# A nanobody against a DUF1830 domain, substitution by substitution

Let's begin with a tryptophan. It sat in a β-strand of our target, a DUF1830 domain-containing protein from Pleurocapsales, with a tyrosine on one side and two lysines on the other. The binder facing it was a nanobody of 125 residues. Everything you'll hear about structures and binding came from computation, and none of it was measured.

Here is the target, possibly a single domain of the full protein: MPLNEQVVIDQTVNNMLCYYVNSTSKTQLIQVTDDLKVYWKKIVFPQQRILFEAVPEFKLEIQNNQPENIRVTKTILCQKLKVN

And here is the starting nanobody: QVQLVESGGGSVQAGGSLRLSCAASGNTSSLFAMGWFRQGPGKEREGVASINLDIGSPYYTDSVKGRFTISQDNAKNTIYLQMNSLKPEDTAMYFCAGRTLPGPFFLRRSSYDYWGRGTQVTVSS

This is the structural model for those sequences.
């Protein structure tokens, strides 16, 4: 089983609510990571707005939508995406 | 609104197998993940298995790893739980759950918004 699919996060961890908008004209694959493992991924269409849960030290990584040449094009600290 | 309907529960002897199904209807495109929770006699409802519907990534609680497999059929908006090598301690009411808010806690009960009525699984020794 992949290590990133196990519930290793302490359920007492205080989540924050985050907001992200794909402001580009291209479909994005985003992933949330702590540099050690990927916690989840989501496809985000152009102009799509998403709310999501995260921990302050998590990073939202944006990948190009090219399956044969996947690369991270941008990284955002999830704390900077917190809804106030 | 999303509606969830479970099927496939029943009685089986230890070592046996069962396959649960959960059909989703309504605004199913809003779902980020679906999964299975269970509640045994005198116990809290606990996460069993879940799946990220976008990418197909599964998540399992430790006690079912290697025995249970979650899968999806996007054409029918349905998830399945294949339960092999069943043990008496797997006896519980099994609930299908769905969630719209993306997040890291795939087996946390409070992260799920939609719930089915449950289907009983009974494993006799």
């Amino acid at each position: 089983m992949p290590l990133n699919e196990q519930v290793v996060i302490d359920q007492t961890v205080n989540n924050m609510l985050c907001y992200y908008v794909n402001s580009t004209s291209k479909t994005q694959l985003i992933q949330v990571t702590d540099d050690l493992k990927v916690y989840w991924k989501k496809i985000v269409f152009p102009q799509q707005r998403i709310l999501f849960e995260a921990v302050p030290e998590f990073k939202l990584e944006i990948q190009n939508n090219q399956p044969e040449n996947i690369r991270v094009t941008k990284t955002i600290l999830c704390q900077k995406l917190k809804v106030n | 609104q999303v509606q969830l309907v479970e099927s496939g529960g029943g009685s089986v002897q230890a070592g046996g197998s069962l396959r649960l199904s959960c059909a989703a209807s309504g605004n199913t495109s809003s779902l980020f993940a679906m999964g299975w929770f269970r509640q045994g006699p005198g116990k809290e409802r606990e996460g069993v298995a879940s799946i990220n519907l976008d990418i197909g990534s599964p998540y399992y609680t430790d006690s079912v790893k290697g025995r249970f497999t979650i899968s999806q059929d996007n054409a029918k908006n349905t998830i399945y739980l294949q339960m092999n090598s069943l043990k008496p301690e797997d006896t519980a009411m099994y609930f299908c759950a769905g969630r719209t808010l993306p997040g890291p806690f795939f087996l946390r009960r409070s992260s799920y918004d939609y719930w089915g009525r449950g289907t009983q699984v009974t494993v006799s020794s």

We'll number residues sequentially along each chain, without any antibody numbering scheme. Our tryptophan was the target's W40, touched by the binder's F32 in CDR1 and by its P102, P104 and F106 in CDR3. The binder's CDR2 hydrogen-bonded to the target's backbone at Y39, K41 and I43, while its R99 formed a salt bridge with the target's E53.

A script chose substitutions in the binder, each time building on the best design so far. That was also the reference for each comparison, so try guessing as we go.

## D54→E and R109→P

Together, D54→E in CDR2 and R109→P in CDR3 were expected to hurt binding. The binder shifted, yet its glutamate kept the aspartate's salt bridge to the target's K42 and hydrogen bond to the backbone of I43. Position 109 had no lasting contact either way. These contacts left the loss unexplained, and neither substitution could be singled out.

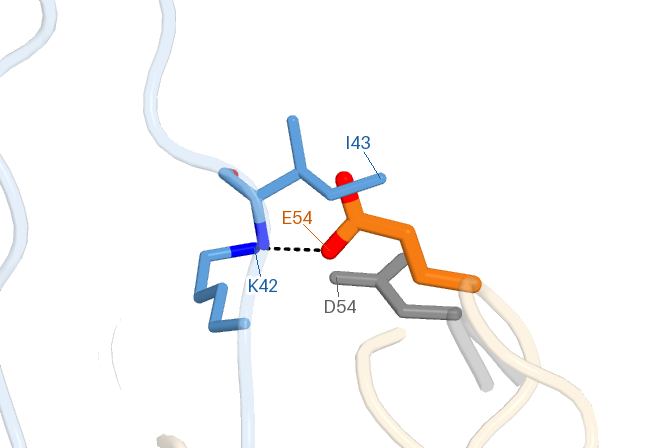
D54→E beside the target's K42 and I43, with the old side chain in gray, the new one in orange and target residues in blue. Each close-up shows one of several predicted models, with close polar atoms joined by dashes; only those that persist from model to model count as bonds in the text.

## S57→Y

On its own, S57→Y in CDR2 was also expected to hurt. Neither the serine nor the much larger tyrosine held a steady contact with the target. The binder sat differently, but the contacts offered no reason for the decline.

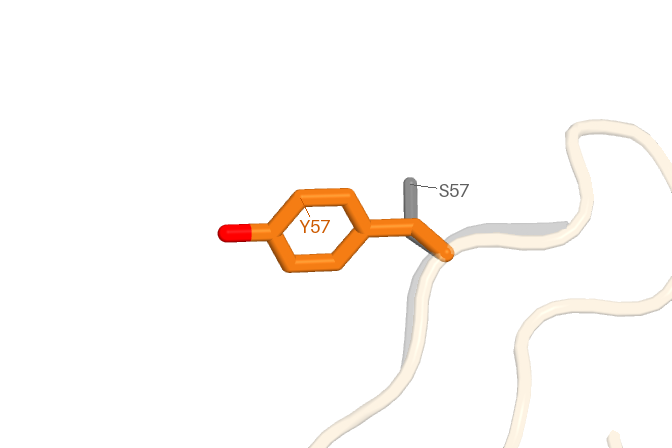
S57→Y, with the old binder laid onto the new pose and no target residue near enough to draw.

## P104→L

With P104→L in CDR3, we had a substitution expected to hurt badly. The proline had rested against the target's Y39, W40, E53 and F58, and with leucine the binder could no longer be placed reliably. Apparently, being hydrophobic wasn't enough to suit this largely aromatic patch.

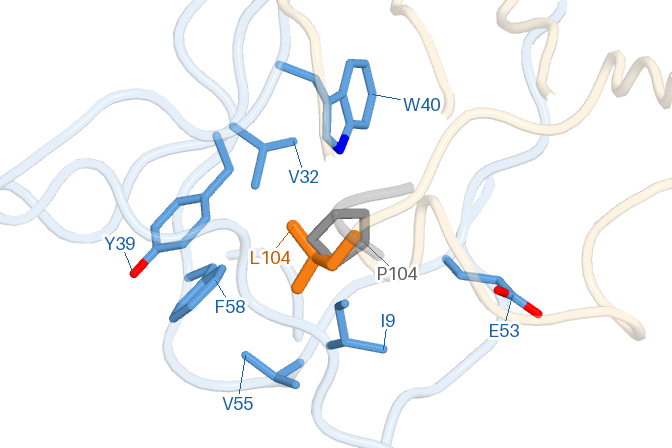
P104→L among target residues including Y39, W40, E53 and F58.

## P102→I and R108→E

The CDR3 pair P102→I and R108→E was expected to hurt severely. The binder's proline had lain against the target's W40, K42 and F52, with a backbone hydrogen bond to E53, while its arginine had grazed the target's D10, T12, V13 and N15. Afterward, no trustworthy binding position emerged. A new negative charge near the target's D10 was a plausible culprit, though this design alone couldn't separate the substitutions.

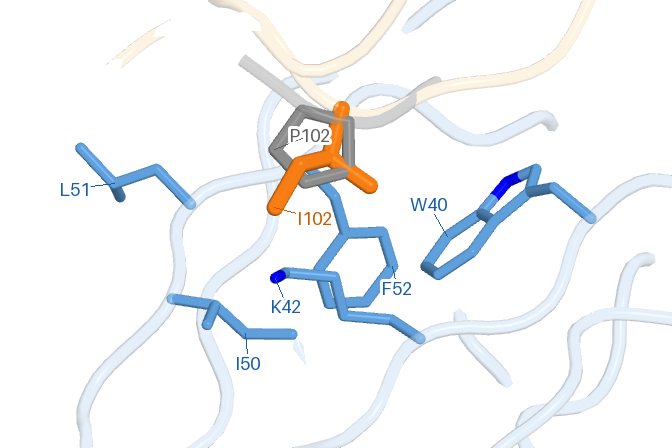
P102→I with the target's W40, K42, I50, L51 and F52.

## N52→H

Back in CDR2, N52→H was expected to hurt. The binder's asparagine had hydrogen-bonded to the backbone of the target's K41. Histidine only brushed the target's W40 and K41, and the binder moved. Backbone hydrogen bonds demand precise geometry, which the ring probably couldn't supply.

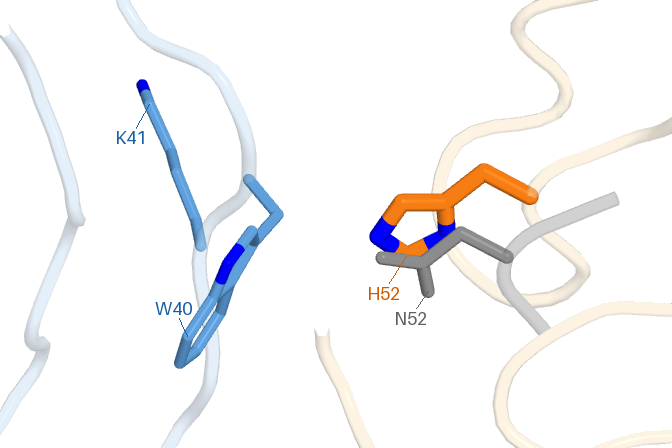
N52→H next to the target's W40 and K41.

## P102→L

What about P102→L in CDR3? It was expected to hurt. Leucine kept the contacts with the target's W40 and F52 and the backbone bond to E53, but lost K42. As the binder shifted, its F106 also came away from the target's W40, so the cost may have extended along the loop.

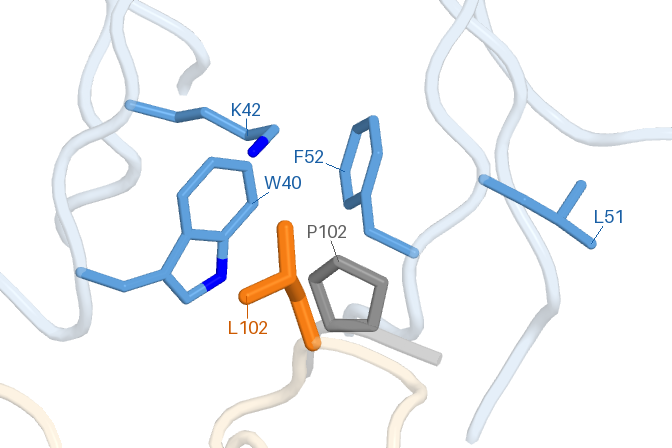
P102→L near the target's W40, K42, L51 and F52.

## L101→W and L107→F

Two larger CDR3 side chains, L101→W and L107→F, were jointly expected to hurt. The binder's L101 had touched the target's L17, L51, F52 and E53, whereas tryptophan reached only L17 and L51. Position 107 went from no stable contact to skimming the target's V7. The binder moved, and its R108 gained a salt bridge to the target's E53, which evidently didn't compensate. Either substitution could have been responsible.

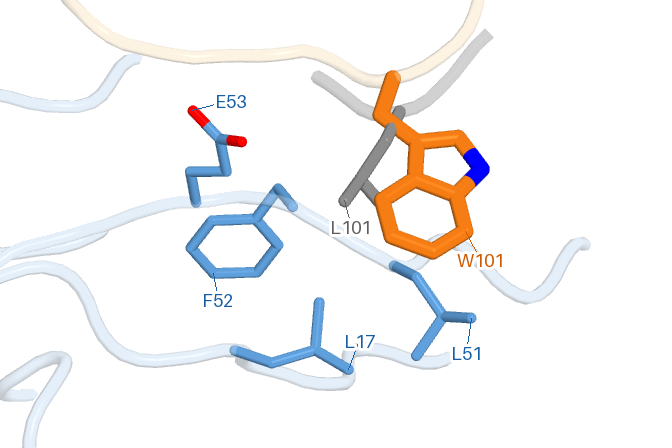
L101→W with the target's L17, L51, F52 and E53.

## F106→Y

F106→Y added just a hydroxyl to CDR3, and it was expected to hurt. The binder traded ring contact with the target's W40 for a hydrogen bond to the backbone of Y39. It also shifted, and its P102 lost touch with the target's K42. The nonpolar packing seems to have been worth more than the new bond.

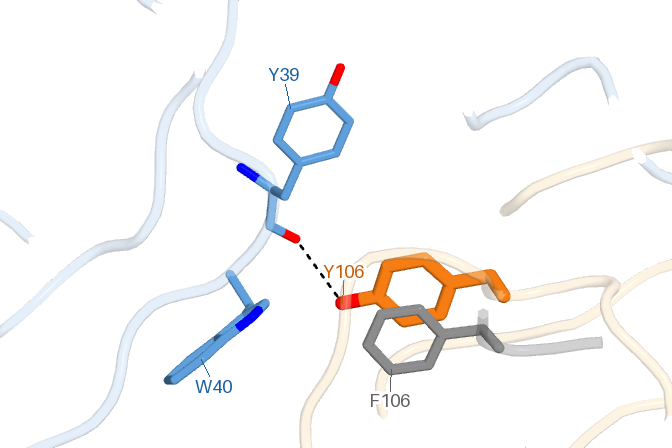
F106→Y beside the target's Y39 and W40.

## P102→I and R108→Q

Combining P102→I with R108→Q in CDR3 was expected to hurt. Isoleucine preserved the proline's contacts, and glutamine only skirted the target's Q11 and N15, but the binder shifted and its F106 left the target's W40. Notice that this design differed from the earlier P102→I design only at position 108. Glutamate had fared worse there than neutral glutamine, consistent with repulsion from the target's D10.

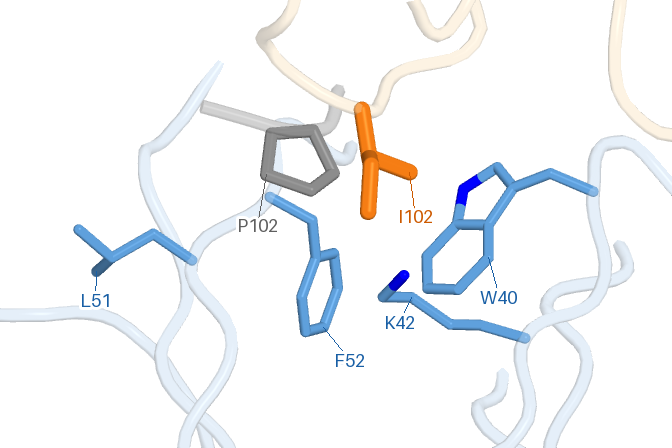
P102→I facing the target's W40, K42, L51 and F52.

## S111→R

Farther along CDR3, S111→R was expected to help. Serine had scarcely reached the target's E53, while arginine lay against it and formed salt bridges with both E53 and D10. A long, positive side chain plausibly suited this acidic corner. In the adjusted complex, the binder's D54 gained packing against the target's I43, and its L101 lost contact with E53. This became the best design so far, and R111 was carried forward.

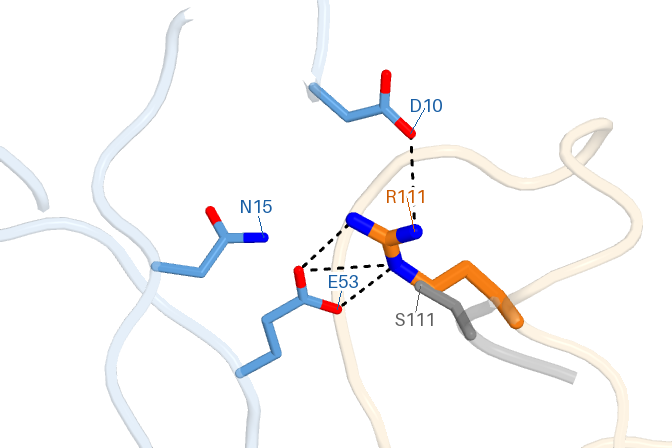
S111→R with the target's D10, N15 and E53.

## P104→W and F105→K

Changing two CDR3 neighbors, P104→W and F105→K, was expected to hurt a great deal. In the best design so far, the proline had met the target's W40 and E53, and the phenylalanine its I9 and D10. With both replaced, the binder's placement became uncertain. Tryptophan's bulk or the loss of the phenylalanine ring could have done it, but we couldn't tell which.

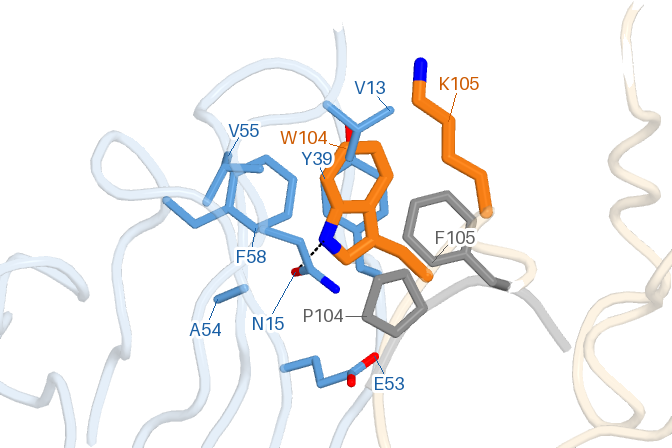
P104→W and F105→K among target residues including V13, Y39, E53 and F58.

## F32→D

In CDR1, F32→D was expected to hurt sharply. The binder's phenylalanine had leaned on the target's W40 and K42, and aspartate left no dependable model of the complex. You might have pictured an acid pairing with that lysine, but the position more likely needed a broad, nonpolar surface against the tryptophan.

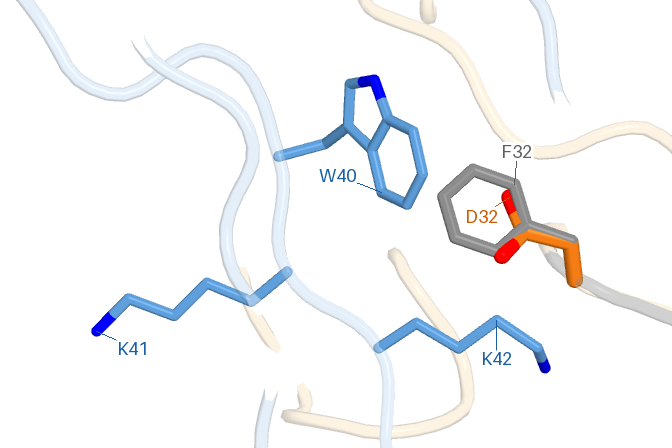
F32→D laid onto the earlier design's pose, with the target's W40, K41 and K42.

## I55→F and P102→I

I55→F in CDR2 and P102→I in CDR3 were, as a pair, expected to help. At the binder's position 55, contact spread from the target's K41 to K42 and I43 as well. Isoleucine at 102 kept the proline's contacts and added the target's I50. The binder resettled, and its L101 let go of the target's L17, L51 and F52.

Broader nonpolar packing may have outweighed that loss, but neither substitution was tested alone, and I102 had appeared in two less favorable designs. Both joined R111 in the best design so far.

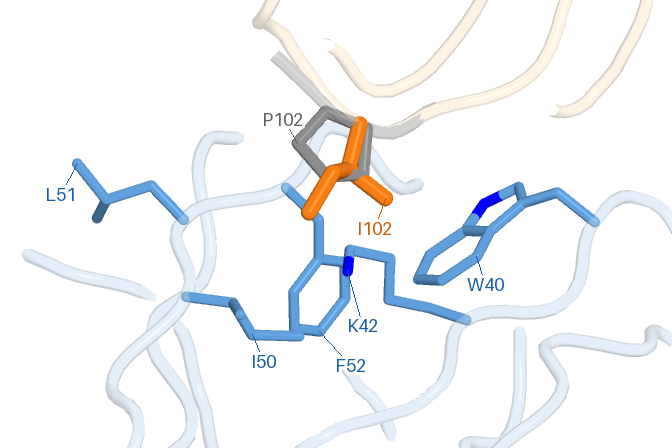
P102→I surrounded by the target's W40, K42, I50, L51 and F52.

## R111→E

Reversing a CDR3 charge with R111→E was expected to hurt greatly. The binder's salt bridge to the target's E53 gave way to two acids close together. The binder shifted, gaining contacts from its L101 to the target's E53 and from its P104 to the target's F58, without making up the loss. Arginine had beaten both serine and glutamate here, which pointed to charge as the reason.

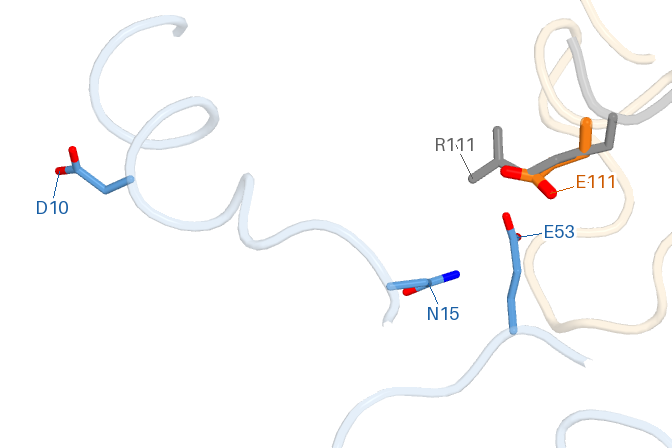
R111→E near the target's D10, N15 and E53.

## Y59→H and I102→F

Y59→H in CDR2, together with I102→F in CDR3, was expected to hurt heavily. The binder's position 59 lost a faint contact with the target's Y39, while phenylalanine at 102 kept all of isoleucine's partners. The binder's D54 even gained packing against the target's K42, as did its R111 against E53. The contacts didn't account for so large a decline, or show which substitution caused it.

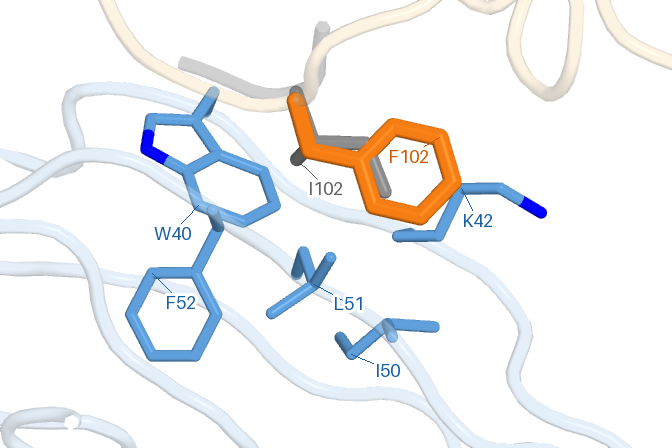
I102→F with the target's W40, K42, I50, L51 and F52.

## G103→K

Then came G103→K in CDR3, which was expected to hurt markedly. Glycine had made only glancing contact with the target's W40 and E53. Lysine lay against E53 and formed a salt bridge with it, but the binder moved and its R111 lost its own bridge to that residue. The lysine may have displaced a better partner, or the loop may have needed glycine's flexibility.

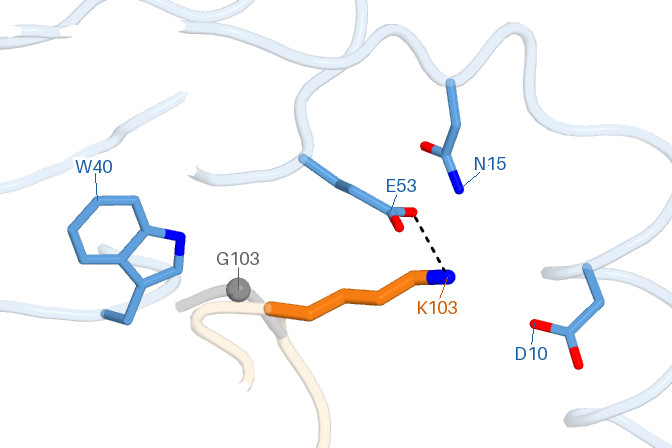
G103→K with the target's D10, N15, W40 and E53.

## P104→R

P104→R in CDR3 was expected to help. The proline had been touching the target's Y39 and W40, and arginine lay against Y39 and F58 instead. As the binder adjusted, its L101 regained the target's F52 and E53, and its R111 settled against the target's D10.

Arginine's flat, charged tip can sit well against aromatic rings, which might explain why it did better than leucine or tryptophan. Those were tried in earlier backgrounds, though, and tryptophan came with another substitution. R104 was kept.

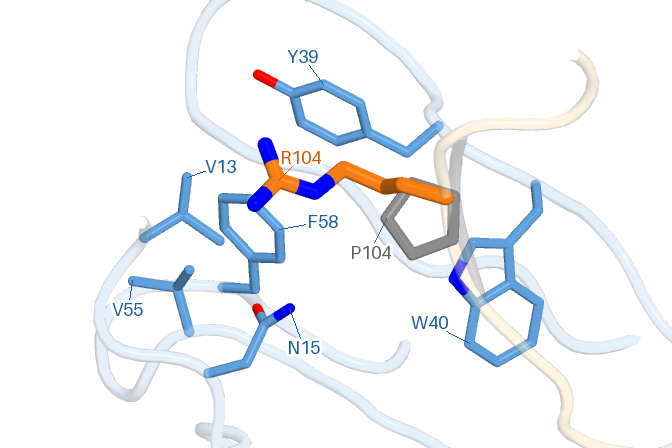
P104→R, with the old binder laid onto the new pose, among target residues including Y39, W40 and F58.

## The design we arrived at

That last design was the best overall, carrying I55→F, P102→I, P104→R and S111→R. It was predicted to bind far better than the start, with a confidently modelled interface.

Here is its sequence: QVQLVESGGGSVQAGGSLRLSCAASGNTSSLFAMGWFRQGPGKEREGVASINLDFGSPYYTDSVKGRFTISQDNAKNTIYLQMNSLKPEDTAMYFCAGRTLIGRFFLRRSRYDYWGRGTQVTVSS

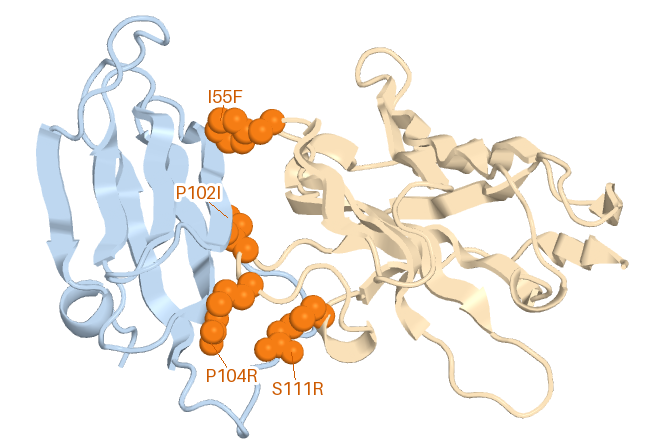
The whole final complex, with the target in pale blue, the binder in pale orange and the side chains that differ from the start as orange spheres.

## What this target wanted from a binder

First, the predictions favored nonpolar cover for the target's W40, supplied by the binder's F32, I102 and F106. The binder's I102 also reached the target's I50 and F52, while its F55 spread over the target's L29, K41, K42 and I43. Those two were supported only as a pair.

Second, they favored keeping the hydrogen bonds to the target's backbone, from the binder's N52 to K41, its D54 to I43, and its main chain at 102 to E53. The binder's D54 also paired with the target's K42.

Third, they favored well-placed arginines. The binder's R99 met the target's E53, its R108 met D10, and its R111 bridged both, while its R104 lay against the target's aromatic Y39 and F58.

Finally, the predictions argued against acids at the binder's positions 32, 108 and 111, and against histidine at 52, leucine at 102 or 104, and tyrosine at 57 or 106. They also disfavored lysine at 103, where a new salt bridge came at the price of an existing one.